Mutating a nanobody against a Barnesiella DUF1828 protein

The target is a DUF1828 domain-containing protein from Barnesiella.

Target sequence, possibly a single domain: MRTLKQVIIESNDDIELWSSITVWEGPRHELAIQLEFIDHDDHTRDHKITATLDRGEATLLADRLGIAPEAIPQTLFDRYGDTSNTSVPSGVEALFEEILNFILDHGARYRLIRE

Starting nanobody, numbered sequentially rather than by an antibody scheme: QVQLQESGGGLVAAGGSLRLSCAASGNISSIYSMGWYRQAPGKERELVASISSSGYTIYADSVKGRFTISRDNAKNTVYLAMASLKPEDTAVYYCAARRRNYRLPETVIGPGSGYWGQGTQVTVSS

Co-folded model of the target and the binder:
């Protein structure tokens, strides 16, 4: 399993809100993109949202991108990861939406699961 | 339904400036973000800049420092101020509006779930 981490809490541990984006290939070759949010002051607000492309949709996306399906996590990381413009939870959320929009713009579909 | 009306494209010399506008109308209460995408001949459509309802901005690396996206919520309009334009910025620029999809109940989300303008040509001469 390959994990792509997009955003970390800002450099100061005084920030009570944390959010991240994780991308991986599952054991059935599905593509998963997950937004996680932690509110250290109110854990009733914690949640995870996972967008999953099954193997067929991941293959379609890879074909549209001209890459192997196994390369999708690295491609998303290269395009969106490790940027200086996603330093707060609302920025991480905006990036998650933009990644989902990128997938839709290339003709694939996904299923959303909220935890 | 959301309608997007773009304006402000045109021909400009390298080093020059343009300001694109995109006015949204219709059922705009559901829009999470608005932004600009561009497509040059033979290339895929790419994000240029977007702005969320909370004001968070995302820029493509190729335009950071030269382009600024802003939003006038009273007019439901986003602007793209483009400065220090280069011939490589030549493209059709599309306004897009996006709904917040991930806060819905578990659903399958497919292509065509955003709103797009007709596009406006920006040409930067050398």
């Amino acid at each position: 399993m390959r994990t792509l981490k997009q955003v970390i809490i800002e450099s100061n541990d005084d920030i009570e809100l944390w959010s991240s984006i994780t991308v991986w290939e599952g054991p059935r070759h599905e593509l998963a993109i997950q937004l996680e949010f932690i509110d250290h002051d109110d854990h009733t607000r914690d949640h995870k949202i996972t967008a999953t492309l099954d193997r067929g949709e991941a293959t379609l996306l890879a074909d549209r991108l001209g890459i192997a399906p196994e390369a999708i996590p690295q491609t998303l990381f290269d395009r969106y990861g490790d940027t200086s413009n996603t330093s707060v939870p609302s920025g991480v959320e905006a990036l998650f939406e933009e990644i989902l929009n990128f997938i839709l713009d290339h003709g694939a579909r996904y299923r959303l699961i909220r935890e | 339904q959301v309608q997007l009306q773009e304006s402000g494209g045109g021909l400009v010399a390298a080093g020059g400036s343009l300001r694109l506008s995109c006015a949204a109308s219709g059922n705009i209460s559901s829009i999470y973000s608005m932004g600009w995408y561009r497509q040059a001949p033979g290339k895929e459509r790419e994000l240029v800049a977007s702005i969320s309802s909370s004001g968070y901005t995302i820029y493509a690396d190729s335009v950071k420092g030269r382009f600024t996206i802003s939003r006038d919520n009273a007019k439901n309009t986003v602007y793209l101020a483009m400065a220090s334009l280069k011939p490589e910025d030549t493209a059709v620029y599309y306004c897009a509006a996006r709904r917040r999809n991930y806060r819905l109940p578990e659903t399958v989300i497919g292509p065509g779930s955003g709103y797009w303008g007709q596009g406006t040509q920006v040409t930067v001469s050398s």

All structures and outcomes here come from computed predictions, not measurements.

1. Q: Would mutating the binder's tyrosine 59 to threonine and isoleucine 109 to proline help or hurt? A: Hurt, and badly, the prediction says. In the parent sequence, Ile109 in the CDR3 loop rests against target Leu104, Tyr110 and Leu112 and pairs backbones with Tyr110, while Tyr59 in CDR2 makes no lasting contact. The mutant cannot be placed reliably. Proline lacks a backbone NH and may spoil that pairing, though neither mutation is tested alone.

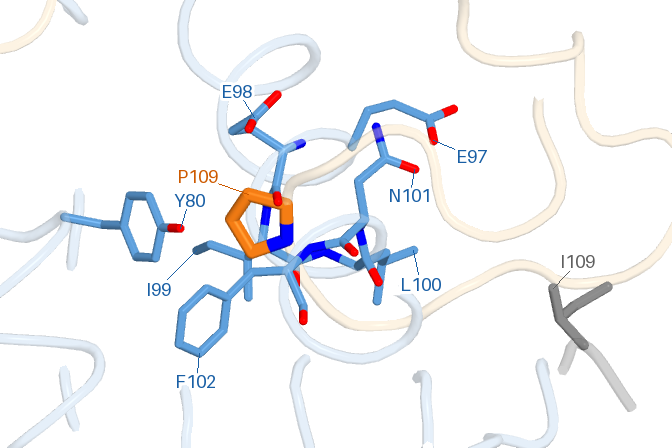
Isoleucine 109 to proline, overlaid on the parent pose, with the old side chain gray, the new one orange and target residues, including Leu100 and Asn101, blue. Only one of the repeated predictions is pictured each time, with dashes for its possible hydrogen bonds; the text follows the consensus of the predictions, so the two can differ.

2. Q: Is changing valine 108 to proline and isoleucine 109 to leucine bad news for binding? A: Yes, predicted binding suffers greatly. Binder Val108 normally lies against target Arg111, next to the Ile109 contacts, and no convincing binding mode emerges for the mutant. Proline may distort this stretch of CDR3, or leucine's different branching may fit poorly.

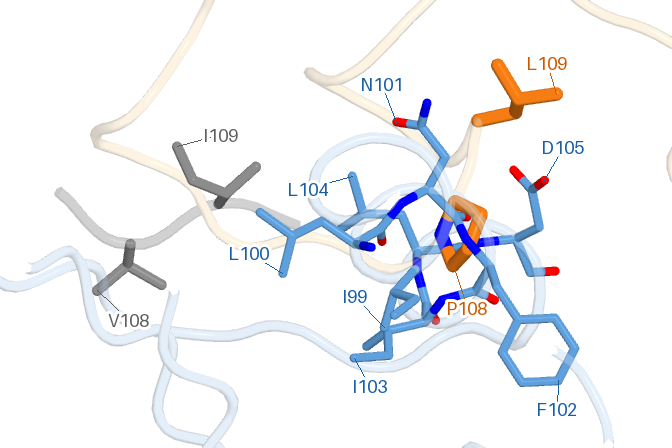
Valine 108 to proline and isoleucine 109 to leucine, overlaid on the parent pose with target Ile103, Leu104 and Asp105.

3. Q: Would arginine 98 to asparagine disrupt binding? A: Yes, modelled binding is severely disrupted. This CDR3 arginine leans on target Asn101 and forms a salt bridge with target Asp105. Short, neutral asparagine cannot make that bridge, which may be why the mutant has no dependable bound structure.

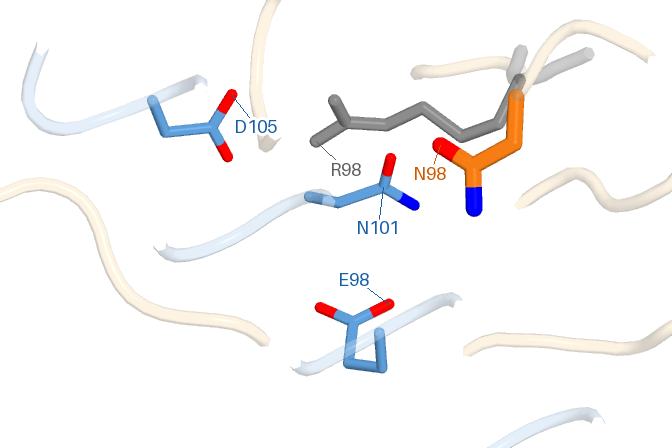
Arginine 98 to asparagine, overlaid on the parent pose with target Glu98, Asn101 and Asp105.

4. Q: How does serine 50 to arginine affect the bound state? A: It is predicted to be stabilised. Ser50 in CDR2 only grazes target Glu98, whereas arginine forms salt bridges with target Glu98 and Asp105 and meets target Asn101. A long, positive side chain seems to suit this acidic helix face, outweighing binder Tyr102's lost contact with target Glu93. This mutant becomes the parent sequence.

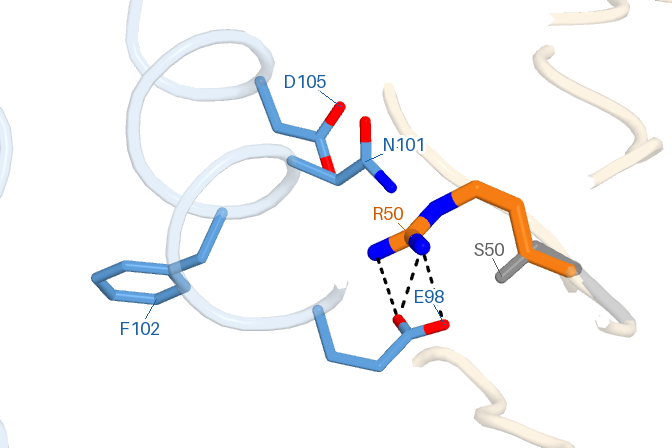
Serine 50 to arginine, with the old binder overlaid on the new pose beside target Glu98, Asn101 and Asp105.

5. Q: What do arginine 50 to tyrosine and tyrosine 56 to lysine do to the strength of the complex? A: They weaken it sharply in the prediction. Both CDR2 residues contact target Glu98 in the parent sequence, and the mutant's placement is uncertain. Losing the Arg50 salt bridges is a plausible cause, although lysine may contribute.

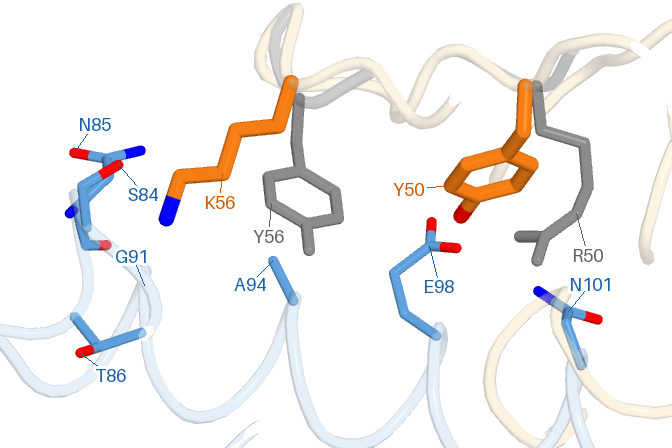
Arginine 50 to tyrosine and tyrosine 56 to lysine, overlaid on the parent pose with target Ala94, Glu98 and Asn101.

6. Q: Should I worry about asparagine 101 to isoleucine with tyrosine 102 to phenylalanine? A: No, they are expected to enhance binding greatly. In CDR3, Ile101 gives up a hydrogen bond to target Tyr110 but settles against Phe96, Glu97 and Leu100, while its backbone bonds to Glu97 and Arg114. Binder Phe102 loses its backbone bond to target Arg114, keeps Ile49 and adds Leu35, Glu93 and Glu97. The pair probably buries this largely hydrophobic patch better, and both mutations join the parent sequence.

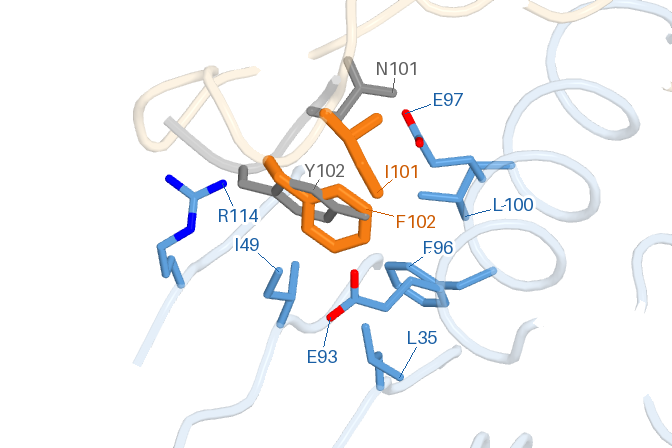
Asparagine 101 to isoleucine and tyrosine 102 to phenylalanine, with target Leu35, Ile49, Phe96 and Leu100.

7. Q: Would proline 105 to aspartate and isoleucine 109 to arginine help or hurt? A: Hurt, by a wide computed margin. Binder Pro105 has no stable target partner but may shape CDR3, and arginine brings charge to Ile109's hydrophobic site. Either could matter, and there is no trustworthy mutant complex to inspect.

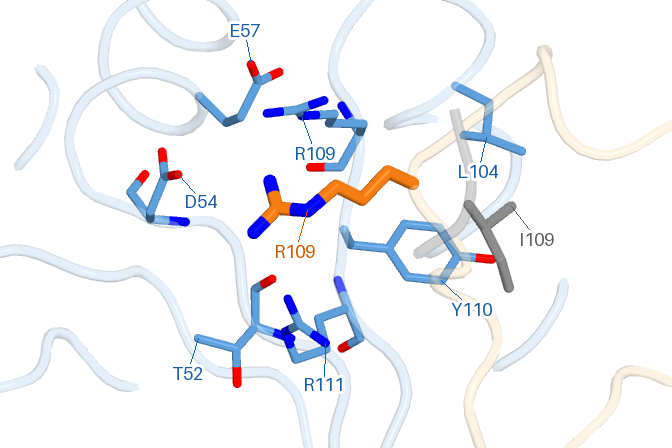
Isoleucine 109 to arginine, overlaid on the parent pose with target Leu104, Arg109, Tyr110 and Arg111.

8. Q: Is arginine 50 to glutamine plus isoleucine 109 to tyrosine bad news? A: Yes, predicted binding falls steeply. Glutamine lacks the charge to pair with target Glu98 and Asp105, and tyrosine may be too bulky beside target Leu104, Tyr110 and Leu112. These remain inferences, since the mutant finds no clear binding position.

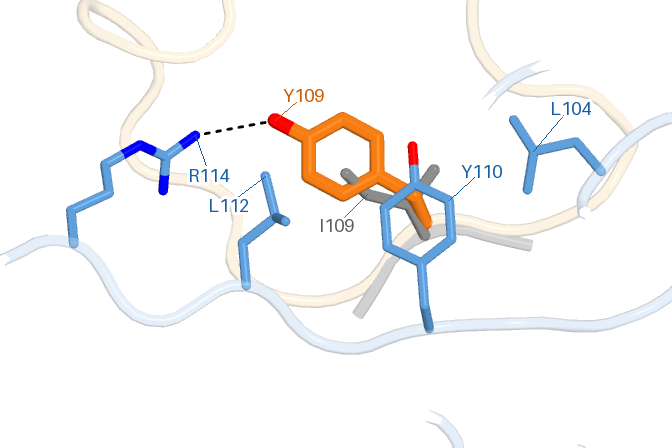
Isoleucine 109 to tyrosine, with target Leu104, Tyr110 and Leu112.

9. Q: Would serine 33 to isoleucine disrupt binding? A: No, predicted binding looks about the same. Either side chain at this CDR1 position merely brushes target Asn101. Binder Arg98 gains polar bonds to target Asn101 and Asp105, while binder Tyr32 lets go of target Glu98 and Asn101, perhaps an even trade. The mutation is not kept.

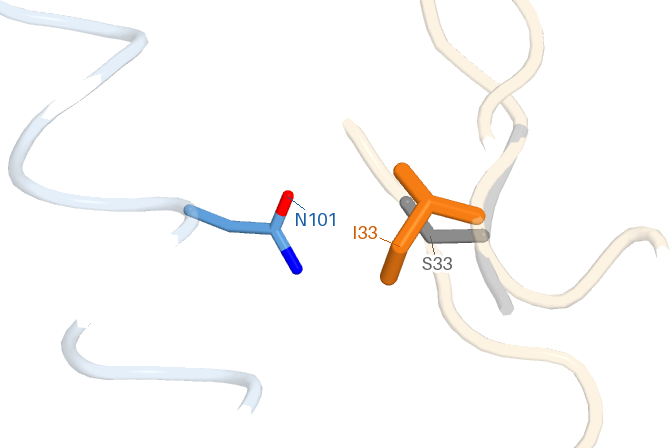
Serine 33 to isoleucine, with target Asn101.

10. Q: How do tyrosine 32 to leucine and arginine 100 to lysine affect the bound state? A: The modelled bound state is strongly destabilised. Leu32 in CDR1 still touches target Glu97 but loses tyrosine's hydrogen bond to Glu98 and contact with Asn101. In CDR3, Lys100 hardly reaches target Glu97, where arginine makes a salt bridge. Both losses may loosen the hold on the helix.

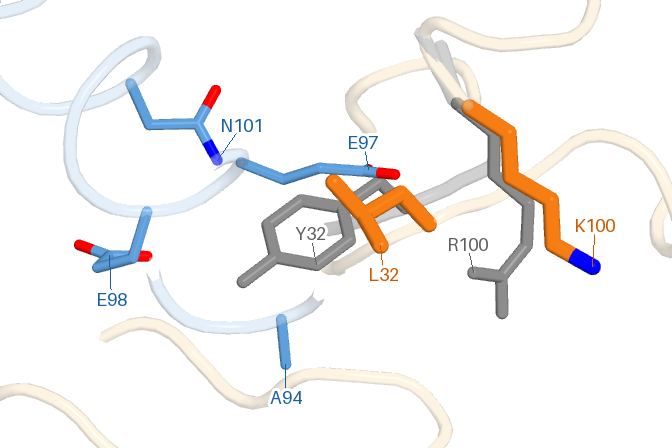
Tyrosine 32 to leucine and arginine 100 to lysine, with target Glu97, Glu98 and Asn101.

11. Q: What do isoleucine 58 to leucine and proline 111 to tryptophan do to the complex? A: They are predicted to weaken it greatly. Position 58 in CDR2 goes from skimming target Glu98 to resting on Asp105. Trp111 in CDR3 keeps target Gly107, loses Ala108 and hydrogen-bonds to the target's Leu104 backbone, while binder Val108 leaves target Arg111. These mixed changes do not explain so large a drop, though proline's rigidity may matter.

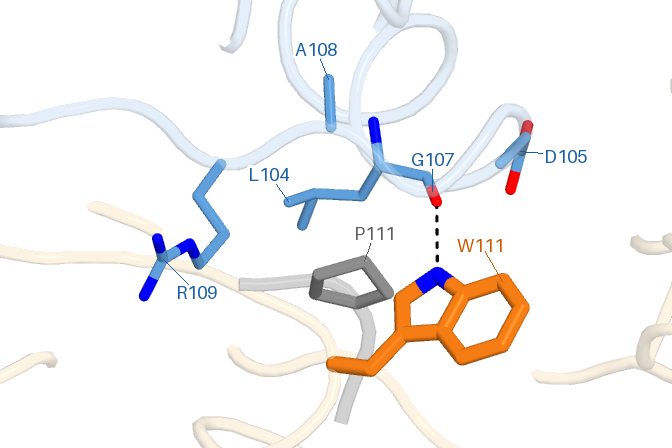
Proline 111 to tryptophan, with target Leu104, Gly107 and Ala108.

12. Q: Should I worry about threonine 107 to tyrosine with isoleucine 109 to glycine? A: Yes, binding is predicted to be far worse. Both CDR3 positions keep their backbone bonds to the target strand, and Tyr107 adds contact with target Tyr110. Glycine, however, has no side chain to lay against target Leu104, Tyr110 and Leu112, suggesting that backbone pairing is not enough.

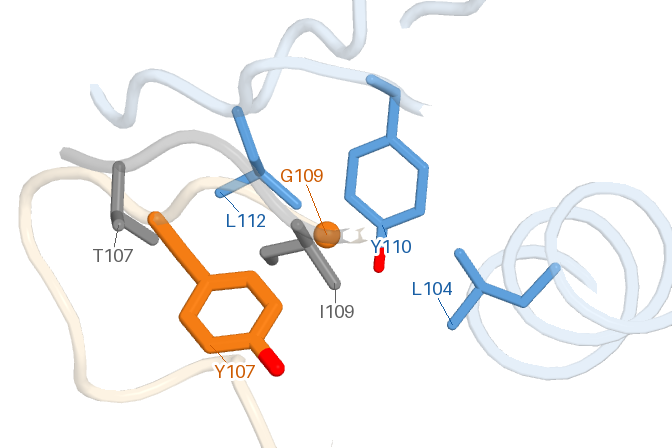
Threonine 107 to tyrosine and isoleucine 109 to glycine, with target Leu104, Tyr110 and Leu112.

13. Q: Would arginine 50 to histidine help or hurt? A: Hurt, with a large predicted loss. Histidine touches and hydrogen-bonds to target Asp105, but the salt bridges to Glu98 and Asp105 vanish, as does the bond from the binder's framework Tyr37 to Asp105. This lone mutation points to the value of arginine's charge and reach.

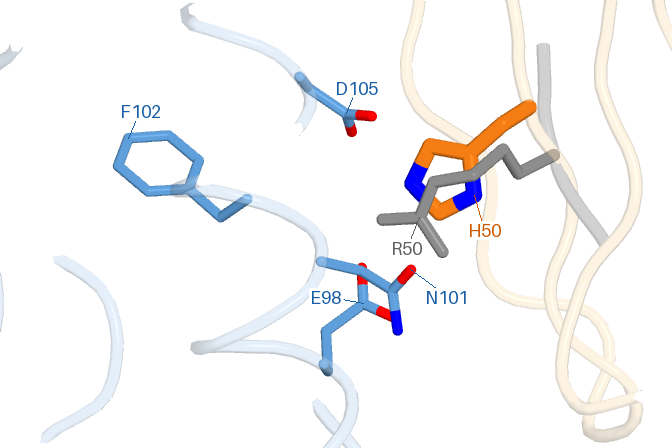
Arginine 50 to histidine, with target Glu98, Asn101 and Asp105.

14. Q: Is arginine 50 to serine plus isoleucine 58 to asparagine bad news? A: Yes, predicted binding suffers. Serine replaces the salt bridges with a hydrogen bond to target Asp105. Asn58 bonds to target Arg79 and Asp105, where isoleucine only skims Glu98, and binder Tyr56 shifts from target Ser87, Val88 and Pro89 to Tyr80. The new polar contacts may cushion the loss, which is milder than with histidine.

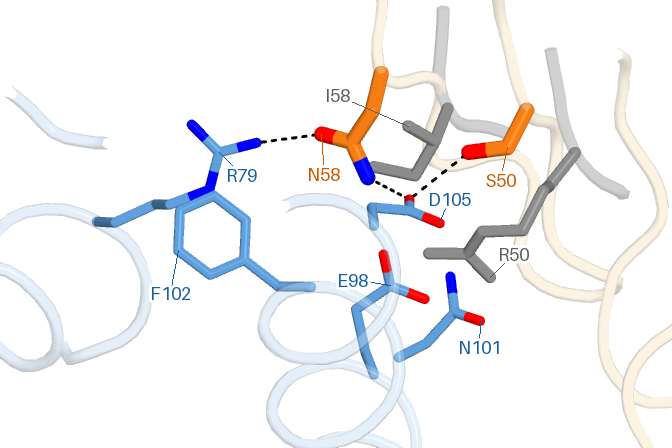
Arginine 50 to serine and isoleucine 58 to asparagine, with target Arg79, Glu98 and Asp105.

15. Q: Would isoleucine 109 to threonine disrupt binding? A: Yes, severely, according to the prediction. Threonine keeps the backbone bond and contacts with target Leu104 and Tyr110 but no longer reaches Leu112. Binder Tyr56 also loses target Ser87, Val88 and Pro89. Threonine branches like isoleucine but is smaller and polar, so the site appears to need hydrophobic bulk.

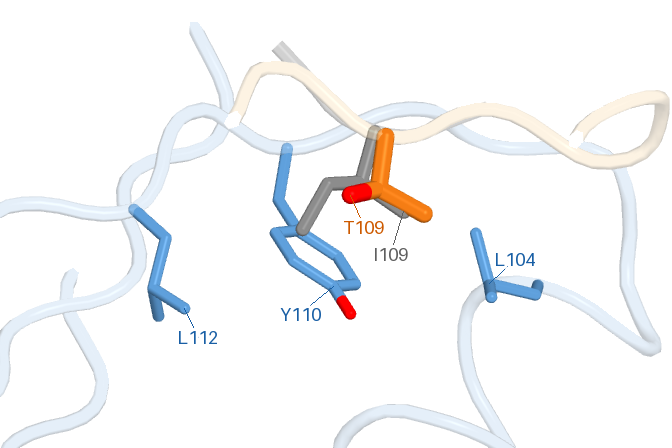
Isoleucine 109 to threonine, with target Leu104, Tyr110 and Leu112.

16. Q: How do tyrosine 32 to asparagine and glutamate 106 to aspartate affect the bound state? A: It is stabilised in the prediction. Asn32 exchanges tyrosine's hydrogen bond to target Glu98 for bonds to Glu97 and Asn101. In CDR3, Glu106 scarcely meets target Arg114, whereas Asp106 bonds to its backbone and nestles against target Leu112 and Ile113. The shorter polar side chains may fit more snugly, though their contributions cannot be separated. Both are kept.

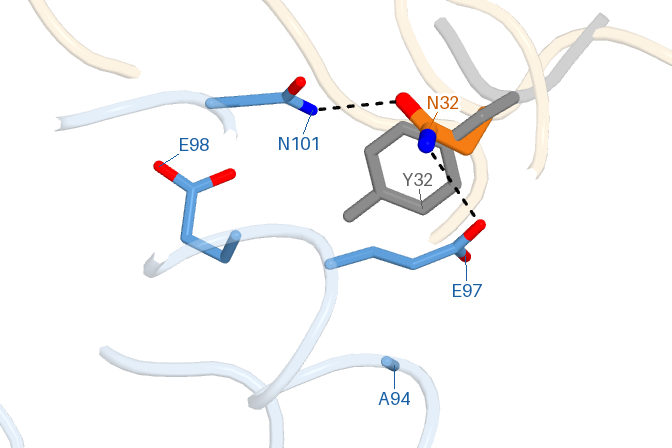
Tyrosine 32 to asparagine, with target Glu97, Glu98 and Asn101.

The best design overall is mutant 16, which carries Asn32, Arg50, Ile101, Phe102 and Asp106 and is predicted to bind far better than the starting nanobody.

Final sequence: QVQLQESGGGLVAAGGSLRLSCAASGNISSINSMGWYRQAPGKERELVARISSSGYTIYADSVKGRFTISRDNAKNTVYLAMASLKPEDTAVYYCAARRRIFRLPDTVIGPGSGYWGQGTQVTVSS

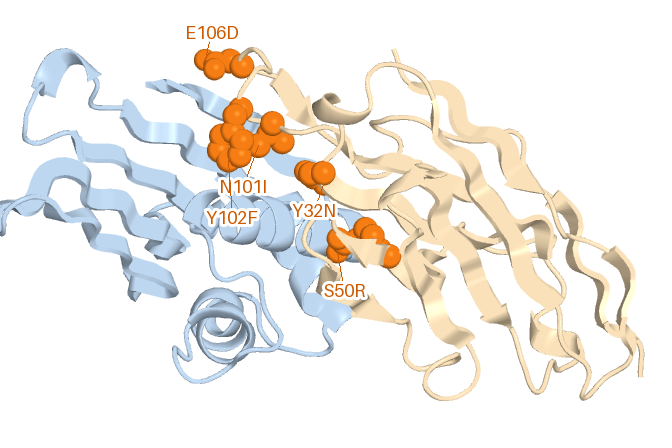
The final complex, with the target pale blue, the binder pale orange and side chains that differ from the start as orange spheres.

For this target, the predictions favor long, positive side chains along the acidic helix: binder Arg50 facing target Glu98 and Asp105, binder Arg98 facing Asp105, and probably binder Arg100 facing Glu97. A hydrogen-bonding residue such as asparagine at binder position 32 seems to complement them. Hydrophobic Ile101 and Phe102 are favored as a pair over target Leu35, Ile49 and Phe96.

Along the target strand, the predictions favor backbone pairing through binder Thr107 and Ile109, with the isoleucine side chain against target Leu104, Tyr110 and Leu112, and binder Asp106, Val108 and Pro111 alongside. They argue against shorter, uncharged replacements for Arg50 or Arg98 and against a small polar residue at binder position 109. Less certainly, because these come from paired mutations, they also discourage proline at 108 or 109, glycine or bulky residues at 109, and tryptophan at 111.